The surface this antibody covers on RlpA, a probable endolytic peptidoglycan transglycosylase from Cytophagaceae, is a patchwork of loops, strands and helix. It offers hydrophobic side chains to rest against, backbone groups available for hydrogen bonds, and some positive charge. Every structure and binding effect described here is computed, not measured.

Target sequence: MKQIKHVFLLGLLAFTSLHAQTQQGLGTFYHVRHWGHKTTSGEPYHPFVFSAAHRTLPFGTWVEVEFPKTGKKTIVRVNDRGPFLRGGVIDVSKVAAQELGLVSYGISKVKVRPLSQVELTDSLQTFLLKRDSLAKAEHPTPIRKKSSKKKKAKKRKAKKRKKR

Starting antibody Fv: VH: EVKLVESGGGLVQPGGSLKLSCATSGFTFSSTFMYWVRQNSEKRLEWVAFISNKGDLTFYADIVKGRFTISRDNAKNTLYLQMSRLKSEDTAMYYCTRDFDGQDTGFGFYPGFLDWGQGTLVTVSA VL: DIQMTQTTSSLSASLGDRVTISCRASQDGEGYLNWYQQKPDGTVKLLIFYAKELQSGVPSRFSGSGSGTDYSLTISNLEQEDIATYFCQQTGLDSSTFGGGTKLEIL

Structure prediction before any mutation:
């Protein structure tokens, strides 16, 4: 039987987030033109899925992003590389930027913190994955007339920009 | 039609102050990143300053940091540059520039000087 | 900061020629490179962004190429209106640097 440890997780999260693992820097979000293009992990970008690009964190890492100007937080999963903009620490999906209140700013300073093993209970991971699965079902990726050369060129360009 | 019109340039003595303005129209100013860029008498272009949509993020070239202040008034669609402790090397044509439209940009985004004004001349001379 | 070098400060060519202007970066800027045209009257216009992307309204005789540290602007079928100075730029929000420019004259 899965145990939910949200009370314990909150206490530990507050302690660890204040002292050890928070990265600060510029945060922004993906342009809508990237919808359906493969990220560096091979997963297609989806604007309604809570995902992110990070230079070094392993793919599949869940991170908390905080936007201090609004006081809002969100949890996103790293599935891409980047940003390559100097001073950039994270690019989030459109829905994550909306939840943060980041969209009207375009770019601003954010705090990025990987969730600890204690915080990432089975219950929390199941919830996060279900949220994203439901978003994909609600907002299916648009079907476009295929051009294998254009698709391949766009993927290579996006991969080069993000792989760094 | 996008318009960027700089004003406020002139002759000033070293150590003096000057405030430049840039009146804008033809685009959504409040969703657009803005810049000042200058060109000296040797025709060298130098980026001077950046300001974000809401003005909450600013960056300056090292040579002007602490002396220049970029600001914006989104209700008036106007960009400003307050210059203080001016030096002879600040003599240049000052251009107001805008980035690509940031309204829908999640960038992965690519900064650039998309549109430029005609410039306003600042001369710092004794 | 990434230094941008345009070693050719002045270039002469004839109408109809194909002209290539070079730009070198001191380190790889990940394709964050633009080209600008400055007409003799001082008017500045973006031509190329992201090294190779043609800005809207720019004639197709202009093209950009290169990657890493070496970049080029090519003008095919040179026209009178192409008399200008051409600048490359490493673009960014908190650091941006221009090359010294290449003045193009038509014989």

Residues are numbered sequentially along each chain, without an antibody numbering scheme. At the outset, heavy-chain CDR-H2 lies against target L26, K69, S104, Y105 and S108, and heavy-chain F33 covers target G106 and I107. CDR-H3 reaches target F29 and L85, while light-chain CDR-L3 meets target L85, R86 and I107. Each mutant is built on, and compared with, the best design so far, called the baseline.

## Heavy-chain L57W

For the heavy-chain L57W mutant, the predicted strength of binding shrinks. In the baseline, this CDR-H2 leucine rests against target L26, pairing two aliphatic side chains. With tryptophan, the antibody cannot be placed reliably on the target, so there are no new contacts to interpret. The large, rigid ring may fit poorly where leucine sits. The starting design remains the baseline.

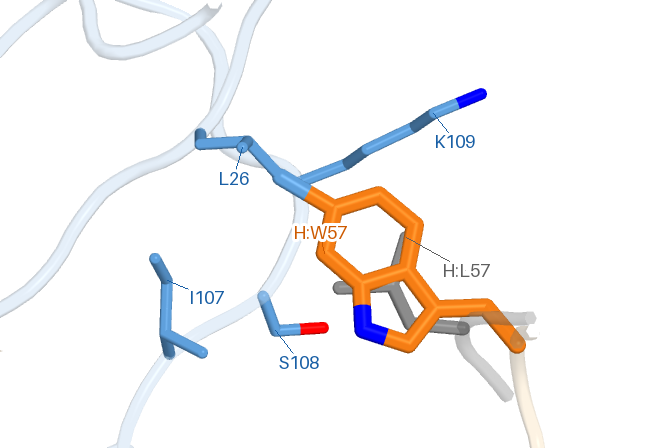
Heavy-chain L57W, with the old side chain in gray, the new one in orange, and target L26, I107, S108 and K109 in blue. Dashes in these pictures mark polar contacts in a single prediction; only those that persist from model to model count as bonds in the text.

## Light-chain Y50N

After light-chain Y50N, modeled binding to the target is about the same. Neither tyrosine nor asparagine at this CDR-L2 position keeps a lasting contact with the target, which probably explains the tolerance. The antibody shifts and light-chain S95 stops resting against target R86, at no evident cost. The replacement is not kept.

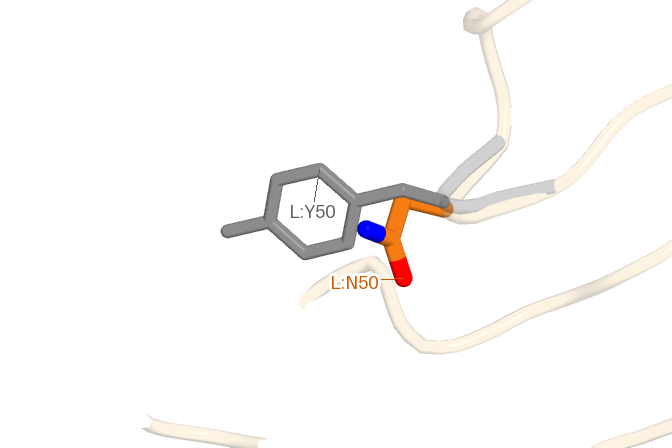
Light-chain Y50N, with the old binder laid onto the new pose and no target residue near enough to draw.

## Heavy-chain G102V

The replacement modeled here is heavy-chain G102V, and it appears to enhance binding. The CDR-H3 glycine has no stable contact, whereas valine reaches target G106. A target glycine leaves its backbone accessible, and covering it with a nonpolar side chain plausibly helps. As the antibody adjusts, heavy-chain L57 gains contact with target K109, heavy-chain K54 loses its hydrogen bond to target S104, and light-chain S95 loses its packing against target R86. This mutant becomes the baseline.

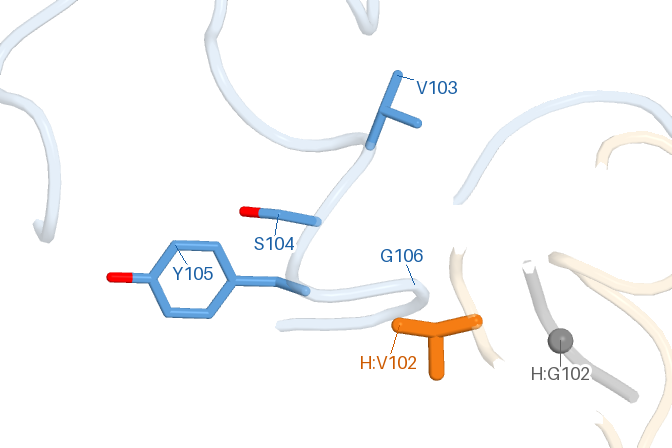
Heavy-chain G102V beside target V103, S104, Y105 and G106.

## Heavy-chain L57K, F59H and Y110F

With L57K, F59H and Y110F on the heavy chain, predicted binding is far down against the baseline. Beforehand, heavy-chain L57 and F59 both lean on target L26, L57 also meets target K109, and heavy-chain Y110 has no regular partner. The mutant yields no trustworthy placement. Polar side chains around target L26, including a positive charge near target K109, are a likely problem, but the replacements cannot be judged separately. None is carried forward.

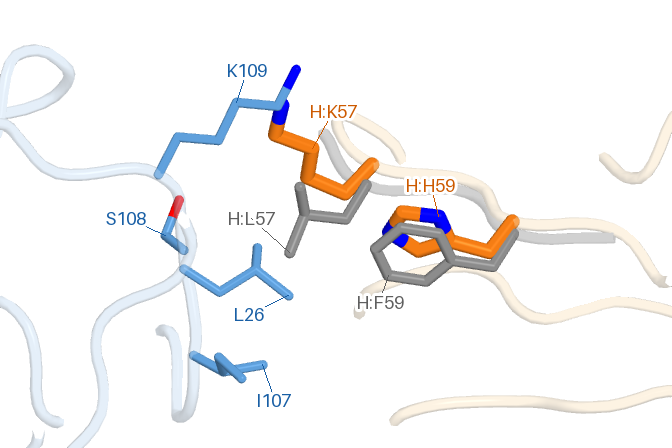
Heavy-chain L57K and F59H, laid onto the earlier pose, with target L26, I107, S108 and K109.

## Heavy-chain D56T

For the heavy-chain D56T mutant, computed binding weakens. The CDR-H2 aspartate lies against target K69 and Y105 and hydrogen-bonds to target S108. Threonine only grazes K69 and Y105 and lacks that bond, and in the shifted complex heavy-chain L57 leaves target K109. A carboxylate seems well suited here, since it can accept a hydrogen bond while sitting near a lysine. Aspartate stays.

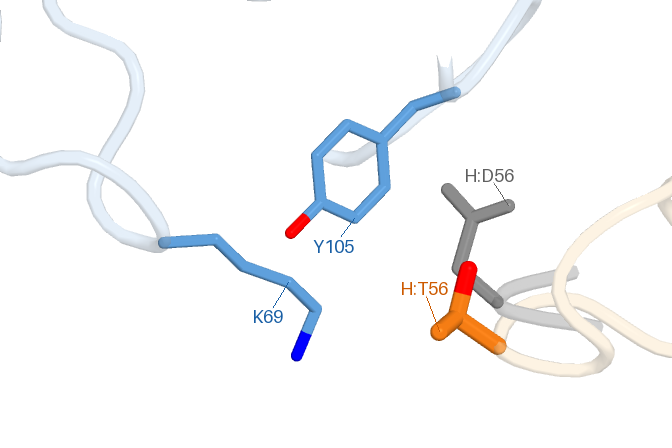
Heavy-chain D56T near target K69 and Y105, with the old binder laid onto the new pose.

## Heavy-chain T105V

Binding after heavy-chain T105V is predicted to be essentially unchanged. The CDR-H3 threonine has no persistent contact in this baseline, and valine merely brushes target H31. Exchanging a hydroxyl for a methyl group preserves the shape and apparently buries too little surface to matter. The baseline keeps threonine.

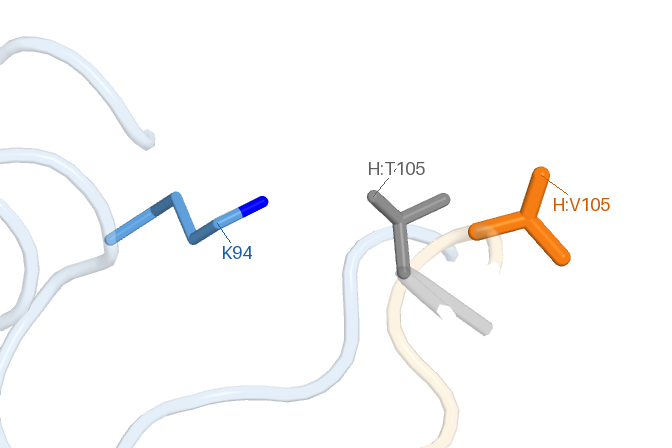
Heavy-chain T105V with target K94.

## Heavy-chain G106Y and F107Y, light-chain E53D

This model combines heavy-chain G106Y and F107Y with light-chain E53D, and together they appear to strengthen binding. Previously, heavy-chain G106 skims target H31 and R33, and heavy-chain F107 skims H31. In the adjusted pose, heavy-chain Y106 lies against target R33, H34, K154 and R156. Heavy-chain Y107 meets target Y30 and H34, and its backbone hydrogen-bonds to H34. Light-chain position 53 has no consistent contact either way.

Tyrosine rings pair well with histidine and with long basic side chains, so broader CDR-H3 contact is a reasonable explanation, although no single replacement can claim the gain. All three enter the baseline.

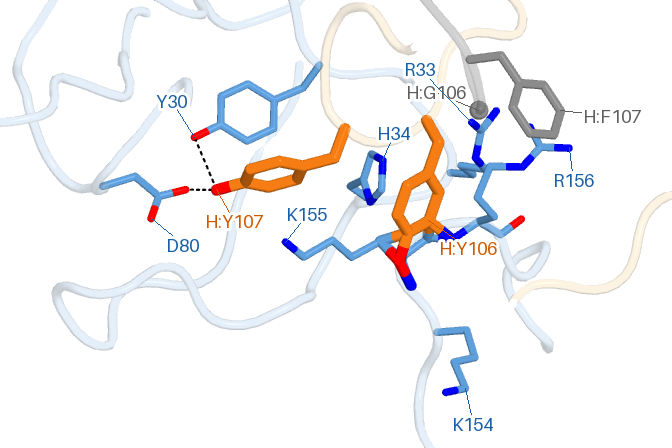
Heavy-chain G106Y and F107Y with target residues including Y30, R33, H34, K154 and R156, the old binder laid onto the new pose.

## Heavy-chain N53P, Q103K and T105G

N53P, Q103K and T105G on the heavy chain bring predicted binding below the baseline. Heavy-chain N53 hydrogen-bonds to the backbone of target S104, whereas proline, which has no donor, only grazes target S104 and Y105. The backbone bond from heavy-chain position 103 moves from target H31 to K94. At heavy-chain position 105, a backbone bond to target R33 gives way to faint contact with target F29, Y30 and H31.

The antibody also shifts: heavy-chain Y106 trades target R33 for T28, and heavy-chain F109 leaves target L85. Proline restricts a backbone and glycine loosens it, so altered loop shapes may contribute. The whole set is dropped.

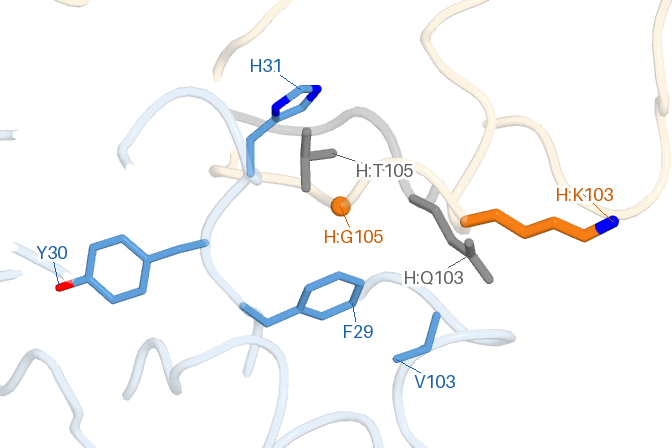
Heavy-chain Q103K and T105G with target F29, Y30, H31 and V103, the old binder laid onto the new pose.

## Heavy-chain V102Y

For the heavy-chain V102Y mutant, the predicted strength of binding grows greatly. Valine touches only target G106. Tyrosine keeps that contact, extends to target F29, and hydrogen-bonds to the backbone of target V103 and S104. With the accompanying shift, the backbone of heavy-chain Y106 bonds to target H34, while light-chain D94 loses its salt bridge to target R86.

The progression from glycine through valine to tyrosine suggests a space that rewards filling, particularly by a ring long enough to meet the target phenylalanine. This mutant is the new baseline.

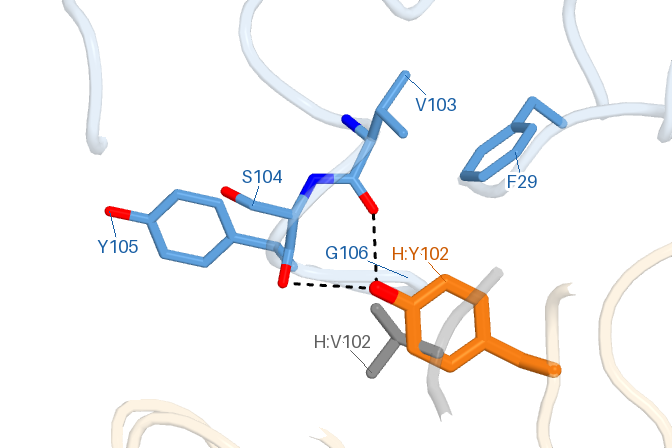
Heavy-chain V102Y with target F29, V103, S104, Y105 and G106.

## Heavy-chain F33V, K54E and Y107E

After heavy-chain F33V, K54E and Y107E, modeled binding is sharply reduced. Heavy-chain F33 covers target G106 and I107, but the smaller valine hardly reaches I107. Heavy-chain position 54 gives up target S104 and Y105 for a salt bridge with target K69. Heavy-chain position 107, by now only brushing target H34, instead contacts target H31 and bonds to it through the backbone.

The antibody adopts a different pose, so an attractive new salt bridge need not mean a better interface overall. The loss cannot be assigned to one replacement, and none is kept.

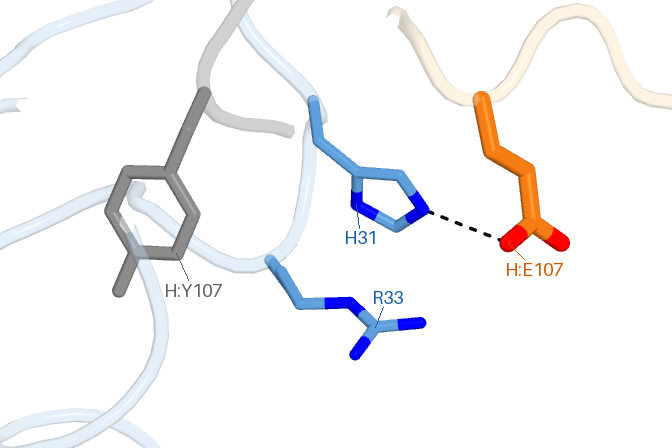
Heavy-chain Y107E with target H31 and R33, the old binder laid onto the new pose.

## Heavy-chain P111L

Here the modeled replacement is heavy-chain P111L, and it appears to impair binding severely. Both proline and leucine rest on target L85, so that contact does not explain the result. Elsewhere in CDR-H3, the backbones of heavy-chain Q103 and Y106 lose their hydrogen bonds to target H31 and H34 as the pose moves. Proline's ring probably holds the loop in a useful shape, and it stays.

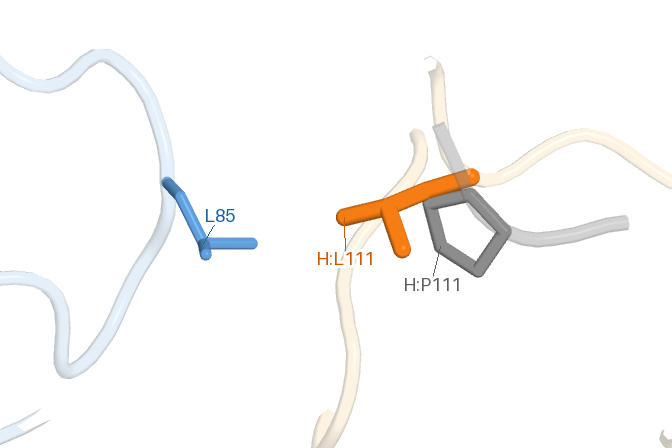
Heavy-chain P111L beside target L85.

## Heavy-chain Y106E

With Y106E on the heavy chain, predicted binding is level with the baseline. Tyrosine lies against target R33 and H34 and bonds to H34 through its backbone, while glutamate forms a salt bridge with R33. Heavy-chain Y102 also loses its contact with target G106 and its hydrogen bonds to target V103 and S104. The charge pair may offset these losses, or the lost contacts may contribute little. The baseline is unchanged.

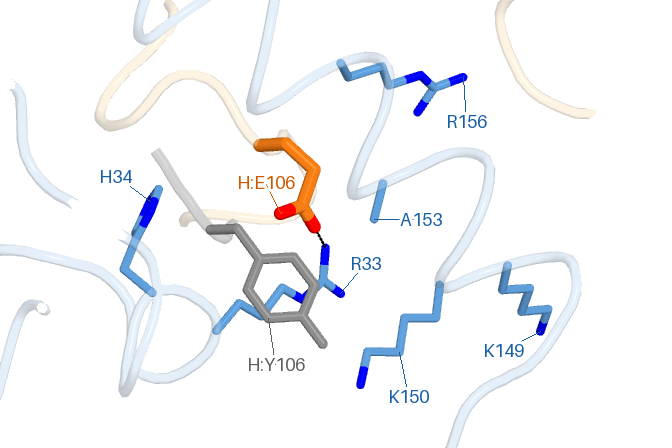
Heavy-chain Y106E with target R33, H34, K149, K150, A153 and R156.

## Heavy-chain D56Y

For the heavy-chain D56Y mutant, computed binding strength falls steeply. Aspartate's contacts with target K69, Y105 and S108 disappear, and tyrosine finds no lasting partner in the shifted complex. Taken with the threonine mutant, this suggests a need for a compact, negatively charged hydrogen-bond acceptor, which a bulky ring meets even less well. Aspartate is retained.

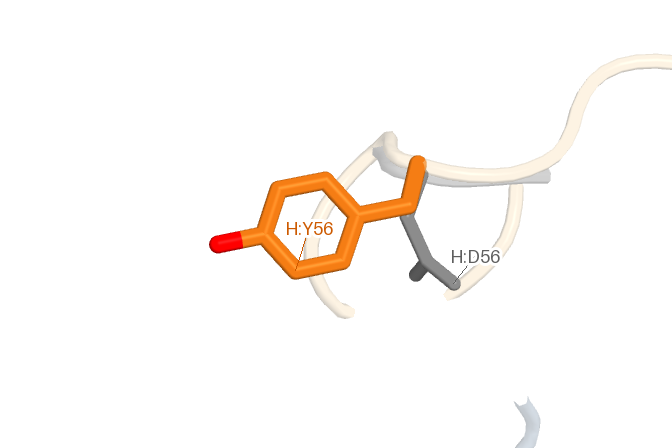
Heavy-chain D56Y, with the old binder laid onto the new pose and no target residue within drawing range.

## Heavy-chain D104Y

Binding after heavy-chain D104Y is expected to stay about the same. Both residues hydrogen-bond to target R33 through their backbone, an interaction that needs no particular side chain. Tyrosine adds contact with target H31, but the pose shifts and heavy-chain Q103 loses its bond to that histidine. Heavy-chain Y102 also loses its bond to target S104 and its contact with target G106. Gains and losses may cancel, and the replacement is not adopted.

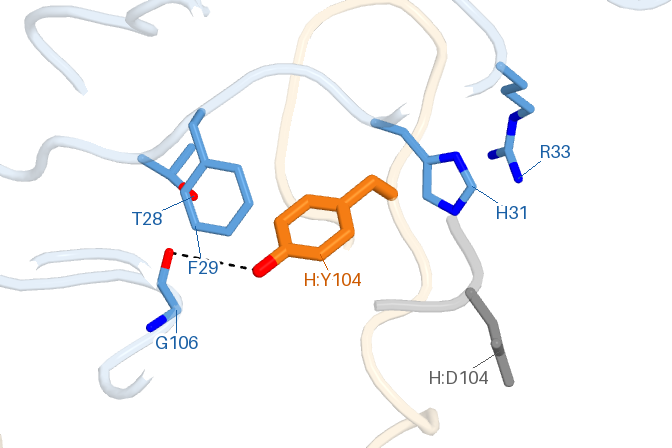
Heavy-chain D104Y with target T28, F29, H31, R33 and G106, the old binder laid onto the new pose.

## Heavy-chain Y106S

This model carries heavy-chain Y106S, which appears to leave binding unaffected. Serine gives up the ring's packing against target R33 and H34 but preserves the backbone hydrogen bond to H34. Since glutamate is tolerated too, the aromatic ring seems dispensable in this baseline, even though it arrives as part of a favorable combination. With no gain from serine, tyrosine remains.

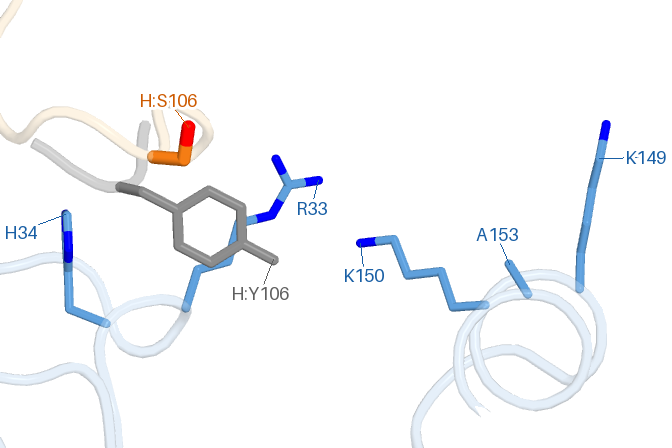
Heavy-chain Y106S with target R33, H34, K149, K150 and A153.

## Light-chain E30Q

E30Q on the light chain leaves predicted binding flat against the baseline. Glutamate and glutamine at this CDR-L1 position both lie against target F84, despite a shift in pose. The contact probably depends on their similar shape more than on charge. Glutamate is kept.

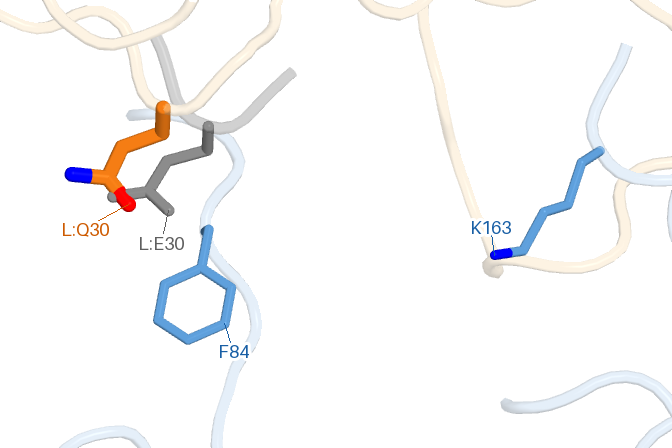
Light-chain E30Q with target F84 and K163.

## Light-chain Y32D

For the light-chain Y32D mutant, predicted binding drops a long way. This CDR-L1 tyrosine covers target F84 and L85 and hydrogen-bonds to the backbone of L85. Aspartate makes no sustained contact, and as the antibody moves, heavy-chain Y102 loses its bond to target S104. A short, charged side chain seems a poor substitute for a ring on this hydrophobic loop. The baseline stands.

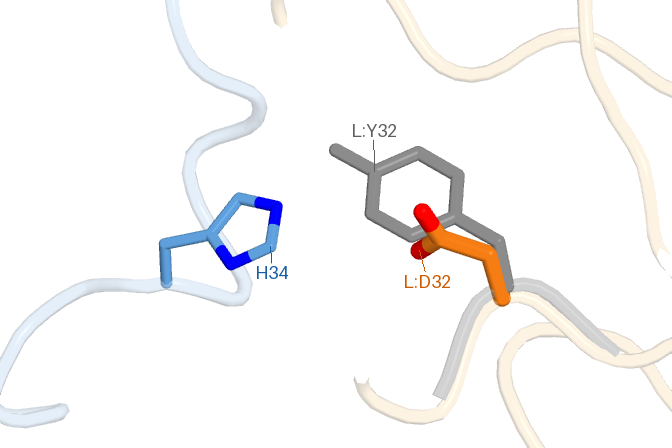
Light-chain Y32D with target H34, the old binder laid onto the new pose.

## What the predictions favor

The best design overall is the heavy-chain V102Y mutant, predicted to bind far better than the starting antibody and modeled with a confident interface. Relative to the start, it carries heavy-chain G102Y, G106Y and F107Y and light-chain E53D.

Final antibody Fv: VH: EVKLVESGGGLVQPGGSLKLSCATSGFTFSSTFMYWVRQNSEKRLEWVAFISNKGDLTFYADIVKGRFTISRDNAKNTLYLQMSRLKSEDTAMYYCTRDFDYQDTYYGFYPGFLDWGQGTLVTVSA VL: DIQMTQTTSSLSASLGDRVTISCRASQDGEGYLNWYQQKPDGTVKLLIFYAKDLQSGVPSRFSGSGSGTDYSLTISNLEQEDIATYFCQQTGLDSSTFGGGTKLEIL

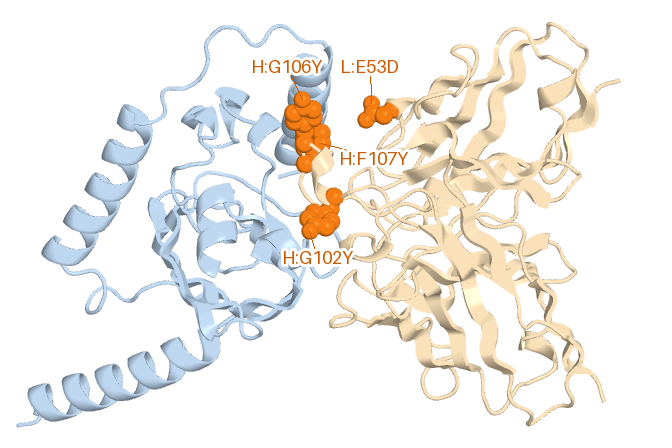
The final complex, with the target in pale blue, the antibody in pale orange, and side chains that differ from the start as orange spheres.

The predictions most clearly favor tyrosine at heavy-chain position 102, reaching target F29 and the stretch from V103 to G106. Its contact with F29 persists in mutants that lose its hydrogen bonds at no net cost, hinting that the ring's fit matters most. They also favor aspartate at heavy-chain position 56 beside target K69 and S108, proline at heavy-chain position 111, and tyrosine at light-chain position 32 over target F84 and L85.

With less certainty, because the evidence comes mostly from combined replacements, they favor hydrophobic heavy-chain L57 and F59 on target L26, aromatic heavy-chain F33 over target G106 and I107, and a hydrogen-bonding asparagine at heavy-chain position 53. Heavy-chain positions 104, 105 and 106 and light-chain positions 30 and 50 tolerate the single replacements tried. The changes to avoid are added bulk at heavy-chain positions 56 and 57, charged side chains in place of those covering hydrophobic patches, and loss of the proline that appears to shape CDR-H3.